The target was the AIDA repeat-containing protein of Escherichia coli.

Target sequence: INTDIVSGLQQIMANGTAEGSIINGGSQVVNEGGLAENSVLNDGGTLDVREKGSATGIQQSSQGALVATTRATRVTGTRADGVAFSIEQGAANNILLANGGVLTVESDTSSDKTQVNMGGREIVKTKATATGRTLTGGEQIVEGVANETTINDGGI

Starting antibody Fv, with each chain numbered sequentially: VH: EVQLVESGGGLVQPGGSLRLSCAASGYTFTDYYINWVRQAPGKGLEWVGWINTDSGRTTYAADFKRRFTFSLDTSKSTAYLQMNSLRAEDTAVYYCAKNSFGGPFKGANLDVWGQGTLVTVSS VL: DIQLTQSPSSLSASVGDRVTITCSASQDIYEYLNWYQQKPGKAPKVLIYFADFLQSGVPSRFSGSGSGTDFTLTISSLQPEDFATYYCQQSLVSPATFGQGTKVEIK

Predicted structure:
């Protein structure tokens, strides 16, 4: 159950569960119906939670790449700075995107207070709303509505 | 301006050795992996491998791991490709390219390339 | 290793044509696919990454689509400067393989 993912790929399929994975430069992908619990997402690692996948108890380093969608069943965890983040019921809060991280805010869903650092991307689809974002070297792609965006050095 | 410049290509006999350099400028060298990609005349692109410029950790495509070695001089922001036991089929333009992100796989693309250096292996 | 097969291997087209190039992967690579353009005598240049994101500075006539194993690069209205060879590349696992290339030539 505990897996150290250094350079490879772990795929969690429907009804599959992984517990306590340590992602150190490899990738963990949580597919529809899969569950990852208490993954440690270190610098250079990637945790990708697909639509209807679940990942809870994530411990995210500042350069750990989180790839997620607001249509995930549940994504929860704590950033390296201690801030809790979540995606639940189509609402994303406090997501940190860095180093290849991507948040897709799907139609009719929302995000709030997304932090988009160097190498991070937030994608706001048509009819989606993103509010209170901070762009520090990160990238935003907006087809929907973006409100109260703060752009710091290097943001776009 | 972010820039990569390869050097060290030339004519070498089969069985010989050659060291290529990739000098980087305009960004923090240790933040991004360096990839090596080659292209034989009239052929497509072939990934040779990459090096983590912070840790020095390397990954090679299987065909190259016995004869090619990557190394770094971080004080000069330079990556090296040491090629040994060269064969005629190693004749190609060799590119170095920078990952767009710090991670080795996910979301990364090769966003800055050098202009390439030609290696010709013939007797 | 993941094999990427592009289709067609070459094509001829006129300025203004819509051009479609496909890339098929030997296994599921989700969205971890990039597209590059290479003109004769030049280094490749990234156009599209993560299947459908346009690299900064690339004209909007280029677009990408697909996920899983089947991906498409589209040029909506071919321009004279688009005559080049195009490569897909997967970024999911090592080795980061390229497709064999698609040469787009002027008709």
């Amino acid at each position: 159950i505990n897996t150290d993912i250094v350079s490879g790929l772990q795929q969690i399929m429907a009804n599959g569960t992984a517990e306590g994975s340590i992602i150190n430069g490899g990738s963990q992908v949580v597919n529809e119906g899969g569950l990852a619990e208490n993954s440690v997402l270190n610098d250079g690692g990637t945790l990708d939670v697909r639509e209807k996948g679940s990942a809870t108890g994530i411990q995210q380093s500042s350069q750990g790449a989180l790839v997620a969608t607001t249509r995930a069943t549940r994504v929860t965890g704590t950033r390296a700075d201690g801030v809790a983040f979540s995606i639940e019921q189509g609402a994303a809060n406090n997501i940190l995107l860095a180093n290849g991280g991507v948040l897709t805010v799907e139609s009719d869903t929302s995000s709030d207070k997304t932090q988009v650092n160097m190498g991070g991307r937030e994608i706001v689809k048509t009819k989606a709303t993103a509010t209170g974002r901070t762009l520090t070297g990160g990238e935003q792609i907006v087809e929907g509505v973006a409100n109260e965006t703060t752009i710091n050095d290097g943001g776009i | 301006e972010v820039q990569l410049v390869e050097s060290g290509g030339g004519l070498v006999q089969p069985g010989g050795s050659l060291r290529l350099s990739c000098a980087a400028s305009g960004y923090t060298f240790t933040d991004y992996y360096i990839n090596w990609v080659r292209q034989a005349p009239g052929k497509g692109l072939e990934w040779v491998g990459w090096i983590n410029t912070d840790s020095g950790r390397t990954t090679y495509a299987a065909d190259f791991k016995r004869r090619f070695t990557f190394s770094l001089d971080t004080s000069k922001s330079t990556a090296y490709l040491q090629m040994n036991s060269l064969r005629a089929e190693d004749t190609a333009v060799y590119y170095c390219a920078k990952n767009s992100f710090g991670g080795p796989f996910k979301g990364a693309n090769l966003d800055v390339w050098g202009q390439g250096t030609l290696v010709t292996v013939s007797s | 290793d993941i094999q990427l097969t592009q289709s067609p291997s070459s094509l001829s087209a006129s300025v203004g044509d819509r051009v479609t190039i496909t890339c098929s992967a030997s296994q599921d690579i989700y969205e971890y696919l990039n597209w590059y353009q290479q003109k004769p005598g030049k280094a490749p240049k990234v156009l599209i990454y993560f299947a459908d994101f346009l690299q900064s500075g690339v004209p909007s006539r280029f677009s990408g689509s697909g996920s899983g194993t089947d991906f498409t690069l589209t040029i909506s209205s071919l321009q004279p400067e688009d005559f080049a060879t195009y490569y897909c590349q997967q970024s999911l696992v090592s080795p980061a393989t390229f497709g064999q290339g698609t040469k787009v030539e002027i008709k």

All structures were computer models, and every effect on binding was predicted from them rather than measured.

The first design changed light-chain Y to L at position 32, in CDR-L1, and was predicted to weaken binding relative to the starting antibody, which remained the reference. The tyrosine had formed a hydrogen bond with D48 on a target strand. A leucine side chain cannot make that bond, a plausible cause of the loss, although the mutant could not be placed reliably on the target.

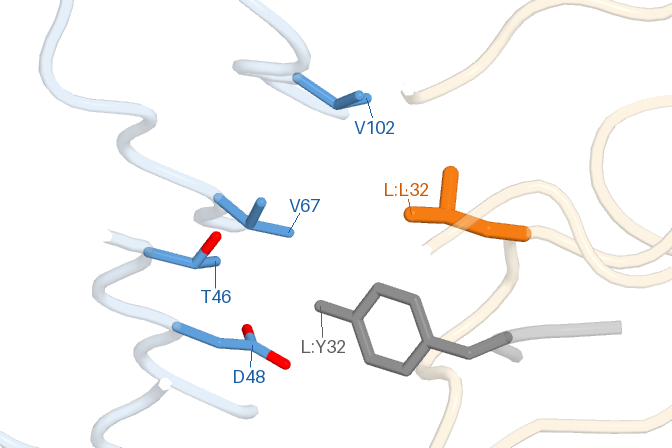
Light-chain Y to L at position 32 near target T46, D48 and V67, with the old side chain gray, the new one orange and target residues blue. Dashes in these pictures mark polar contacts in a single prediction; the text follows the consensus of the predictions, so the two can differ.

Heavy-chain G to A at position 102 was combined with light-chain Y to D at position 30 and L to Y at position 92. Predicted binding weakened, and the mutations were dropped. In the reference, heavy-chain G102 hydrogen-bonded through its backbone to target N99, light-chain Y30 bonded to target Q11 and N31, and light-chain L92 rested against target L9. With simultaneous changes and no dependable model of the complex, the loss could not be assigned to any one mutation.

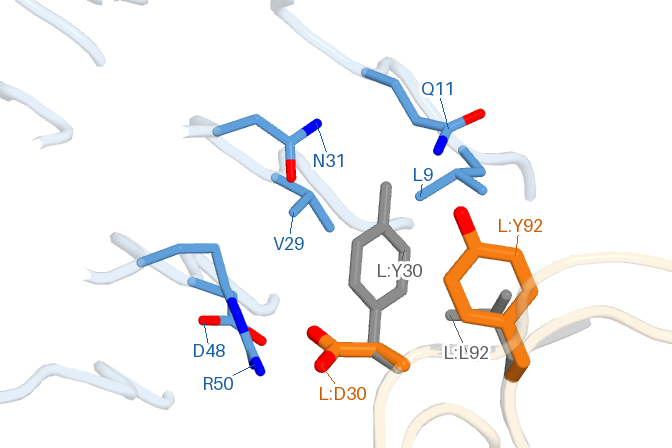
Light-chain Y to D at position 30 and L to Y at position 92, overlaid on the reference pose near target L9, Q11, N31 and R50.

On its own, light-chain Y to T at position 30 was predicted to weaken binding and was not kept. Besides its hydrogen bonds, this CDR-L1 tyrosine had laid its ring against target V29 and R50. The new contacts were uncertain, but threonine, despite retaining a hydroxyl, was probably too short to span the same patch.

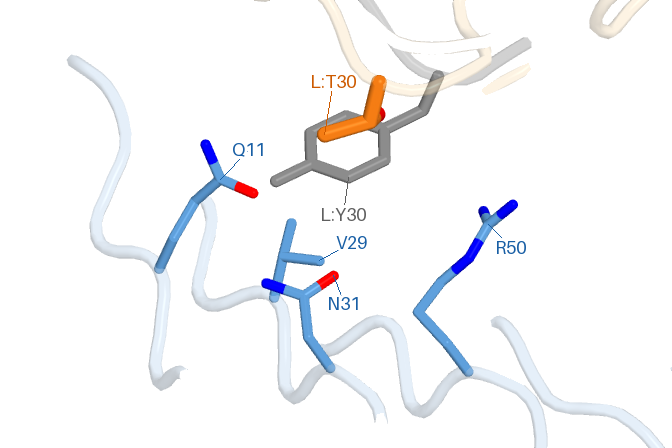
Light-chain Y to T at position 30, with target Q11, V29, N31 and R50.

In CDR-L2, light-chain F to W at position 50 was predicted to strengthen binding, and this design became the reference. Phenylalanine had only grazed target V67, whereas tryptophan settled against target V102. The larger ring appeared better able to reach the nonpolar surface of these strands.

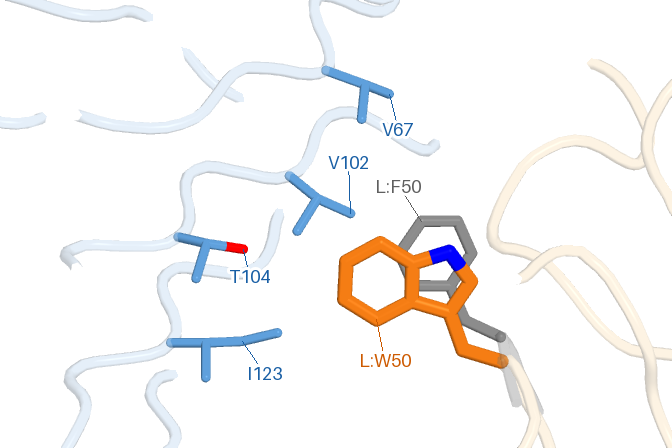
Light-chain F to W at position 50, beside target V67, V102, T104 and I123.

Changing heavy-chain F to Q at position 101, in CDR-H3, weakened predicted binding, so the reference stood. The phenylalanine had covered target G100 and G119, where the absence of side chains leaves backbone accessible to a flat ring. Flexible, polar glutamine presumably covered it less well, though no trustworthy pose was obtained.

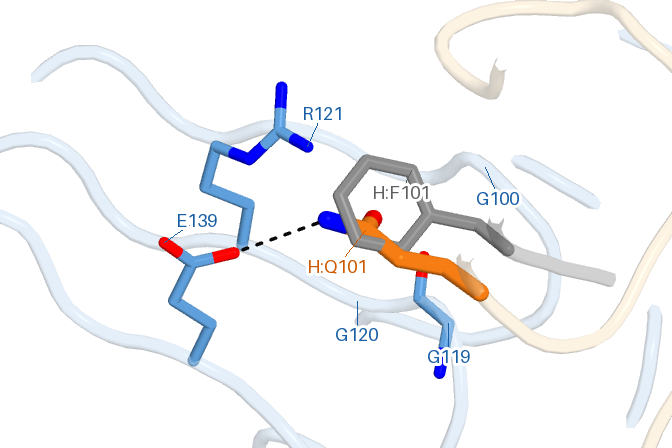
Heavy-chain F to Q at position 101, near target G100, G119 and R121.

Another design joined heavy-chain K to Q at position 106 with light-chain Q to N at position 27 and L to Y at position 92. It was predicted to weaken binding greatly and was discarded. Heavy-chain K106 had leaned on target T46 and light-chain L92 on target L9, while light-chain Q27 had no consistent partner. The mutant's placement was unresolved. Tyrosine at position 92 had now appeared in two unfavorable combinations, but neither isolated its effect.

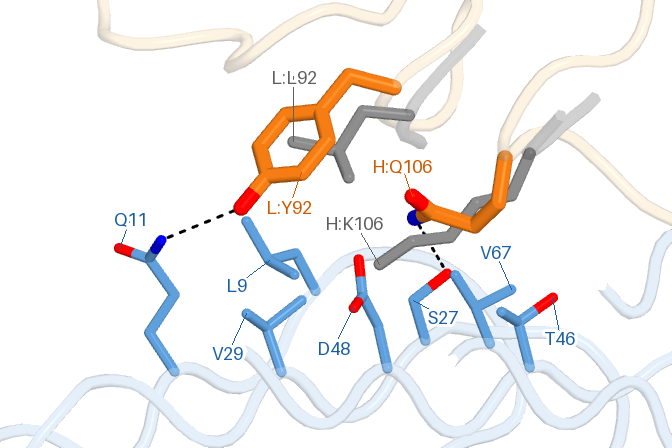
Heavy-chain K to Q at position 106 and light-chain L to Y at position 92, with target L9, S27 and T46.

Three heavy-chain mutations were then made together in CDR-H3: G to F at position 102, F to N at position 105 and K to L at position 106. They were predicted to strengthen binding greatly, and all entered the reference. The antibody shifted on the target. Where glycine had only brushed target N99, F102 made a backbone hydrogen bond to it and lay against target D43 and G44. N105, replacing a ring with no stable contact, bonded to target T46 and the backbone of N99, and paired its own backbone with that of target G44. L106 kept the contact with target T46, added a backbone hydrogen bond to it and reached target S27. The unchanged heavy-chain P104 also met target G25. The whole loop seemed to fit more closely, but this design alone could not apportion the credit.

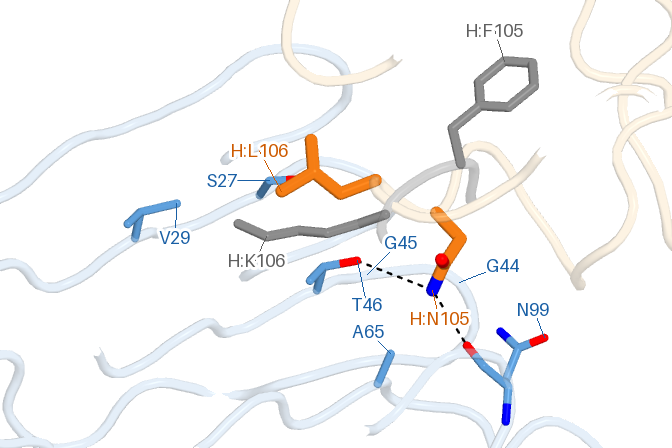
Heavy-chain K to L at position 106 and F to N at position 105, with target S27, G44, T46 and N99.

With heavy-chain F to P at position 101, binding was predicted to weaken, and phenylalanine was retained. Its ring now lay over target N99 and G100, which proline scarcely reached. A new contact between light-chain W50 and target V67 did not compensate. As with glutamine, the result suggested that this site favored a broad aromatic surface.

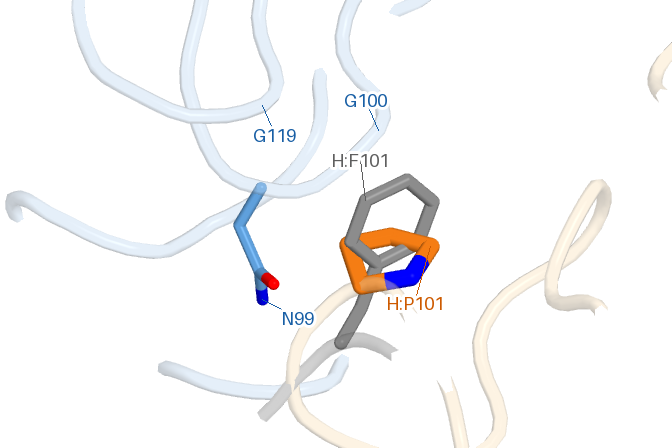
Heavy-chain F to P at position 101, beside target N99, G100 and G119.

Light-chain F to R at position 53, in CDR-L2, was predicted to weaken binding sharply and was rejected. Phenylalanine had nestled against target R121 and I123. The replacement brought a positive charge close to that of R121, and the pose moved. An aromatic ring can lie comfortably along an arginine, so trading that contact for repulsion was the likely cost.

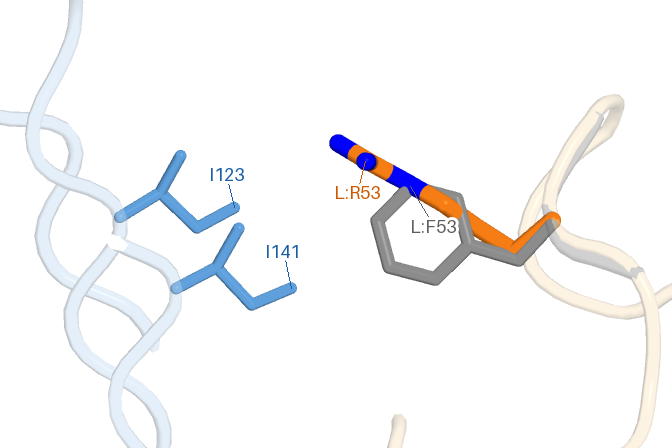
Light-chain F to R at position 53, with the reference overlaid on the new pose near target I123 and I141.

Reverting heavy-chain F to G at position 102 weakened predicted binding, leaving the reference unchanged. The backbone hydrogen bond to target N99 survived, but the ring's contacts with target D43 and G44 vanished, and light-chain F53 lost touch with target R121. The phenylalanine side chain therefore seemed to contribute something beyond the backbone bond.

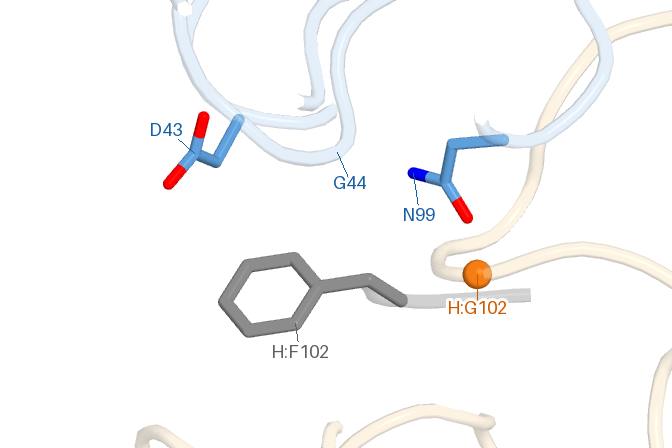
Heavy-chain F to G at position 102, with target D43, G44 and N99.

A separate reversion, heavy-chain N to F at position 105, was also predicted to weaken binding and was set aside. The hydrogen bonds to target G44, T46 and N99 gave way to a glancing contact with T46. A compact polar group apparently suited this space better than a bulky ring, in contrast to position 102 of the same loop.

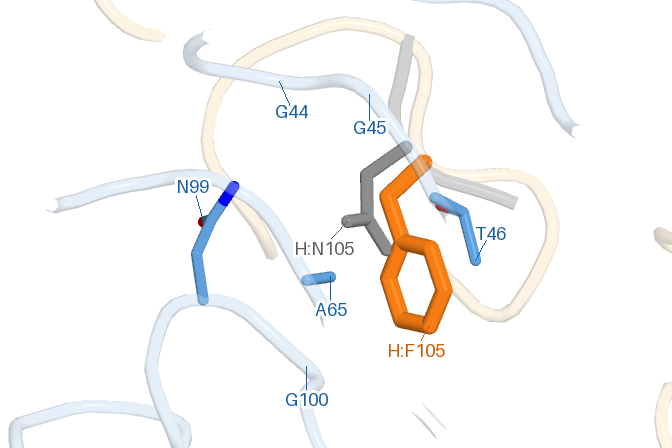
Heavy-chain N to F at position 105, among target G44, T46, A65 and N99.

For heavy-chain P to M at position 104, the prediction was a large strengthening of binding, and this design became the reference. Proline had touched target G25 and G44, while methionine kept only G44, so its own contacts did not explain the gain. Its heavy-chain neighbors, however, rearranged. F102 reached target Q63, and N105 exchanged its bond to the target N99 backbone for one to the V6 backbone and a contact with S7. L106 left target S27. Removing proline's backbone constraint may have let the loop settle more favorably.

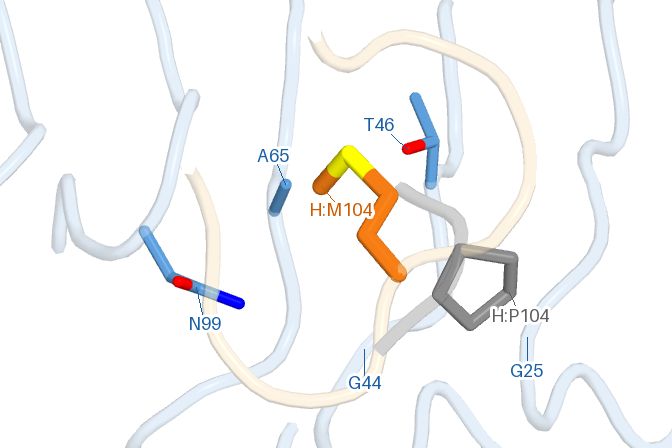
Heavy-chain P to M at position 104, near target G25, G44, T46 and N99.

Light-chain F to Y at position 53 was predicted to weaken binding and was not adopted. Tyrosine stayed against target R121, met E139 and I141, and hydrogen-bonded to E139, but it gave up V102 and I123. The added bond probably failed to repay the lost nonpolar contacts and the cost of taking a hydroxyl out of water.

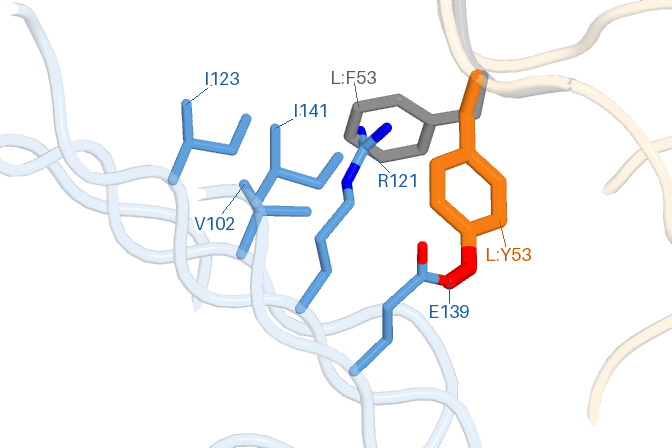
Light-chain F to Y at position 53, with target V102, R121, I123, E139 and I141.

When heavy-chain L to D at position 106 was introduced, predicted binding weakened greatly, so leucine stayed. Leucine had rested on target G8, and aspartate instead hydrogen-bonded to that residue's backbone. Meanwhile heavy-chain F102 lost target Q63, and heavy-chain N105 lost bonds to the backbone of target V6 and G25. The short, charged side chain seemed to gain its bond at the expense of the surrounding loop.

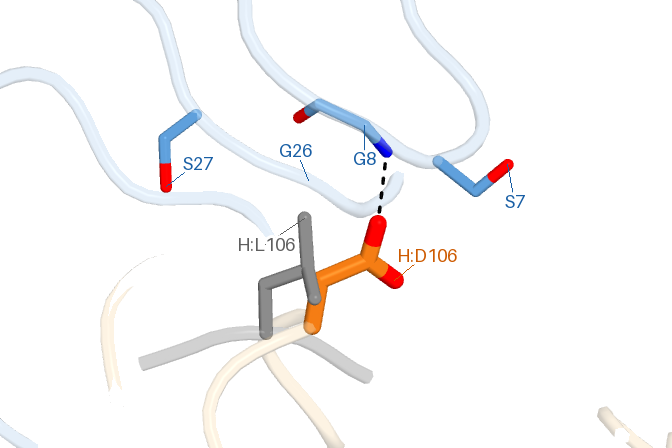
Heavy-chain L to D at position 106, beside target S7, G8, G26 and S27.

The next design carried heavy-chain F to K at position 101, M to P at position 104 and N to L at position 105. Together they were predicted to weaken binding severely, and none was kept. K101 touched target N99 and bonded to its backbone and to T46, but lacked the ring's contact with G100. P104 met target G25 instead of G44, and heavy-chain F102 traded target Q63 for G44. L105 found no lasting partner where asparagine had engaged target V6, S7 and G25. Losing that polar network may have mattered, but the individual effects were not separable.

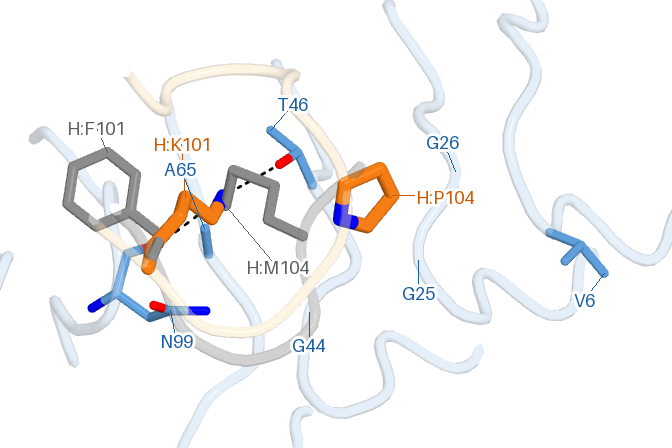
Heavy-chain F to K at position 101 and M to P at position 104, with target G25, G44, T46 and N99.

Heavy-chain N to T at position 105 weakened predicted binding and did not replace the reference. Instead of bonding to target V6 and G25, threonine bonded to G44 and N99. Heavy-chain L106 regained target S27 and T46, while heavy-chain F102 lost Q63. This resembled the arrangement before methionine was introduced, suggesting that asparagine's longer amide helped hold the newer one.

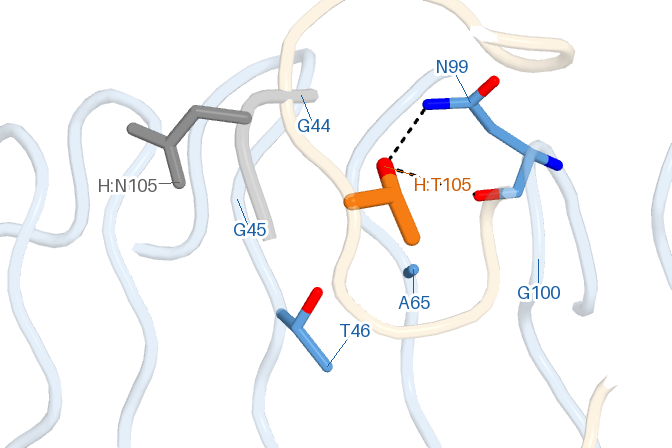
Heavy-chain N to T at position 105, with the reference overlaid on the new pose near target G44, T46 and N99.

The best design overall combined light-chain W50 with heavy-chain F102, M104, N105 and L106. It was predicted to bind far more strongly than the starting antibody, and its interface was modelled with confidence.

Its sequence: VH: EVQLVESGGGLVQPGGSLRLSCAASGYTFTDYYINWVRQAPGKGLEWVGWINTDSGRTTYAADFKRRFTFSLDTSKSTAYLQMNSLRAEDTAVYYCAKNSFFGMNLGANLDVWGQGTLVTVSS VL: DIQLTQSPSSLSASVGDRVTITCSASQDIYEYLNWYQQKPGKAPKVLIYWADFLQSGVPSRFSGSGSGTDFTLTISSLQPEDFATYYCQQSLVSPATFGQGTKVEIK

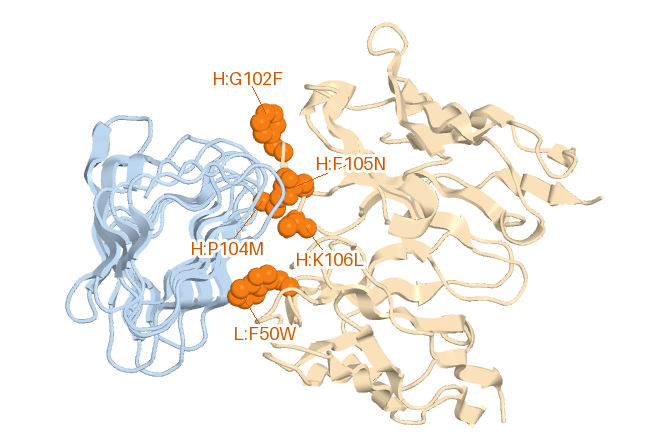
The whole final complex, with the target pale blue, the antibody pale orange and side chains that differ from the start as orange spheres.

Across the target's strands and their edges, the predictions favored light-chain aromatics matched to their partners. Tyrosine suited positions 30 and 32, facing polar target Q11, N31 and D48, while W50 and F53 suited the patch formed by target V67, V102, I123 and the adjoining R121. Light-chain E31 formed a salt bridge with target R50, light-chain Y49 bonded to R121, and light-chain L92 and V93 covered target L9, though none of these was tested alone.

Against the target's glycine-rich loops, the predictions favored heavy-chain phenylalanines at 101 and 102, methionine over proline at 104, asparagine at 105 to bond with exposed backbone, and leucine over aspartate at 106. They disfavored replacing well-seated rings with smaller side chains, placing positive charge beside target R121, and gaining a hydrogen bond at the price of existing nonpolar contacts.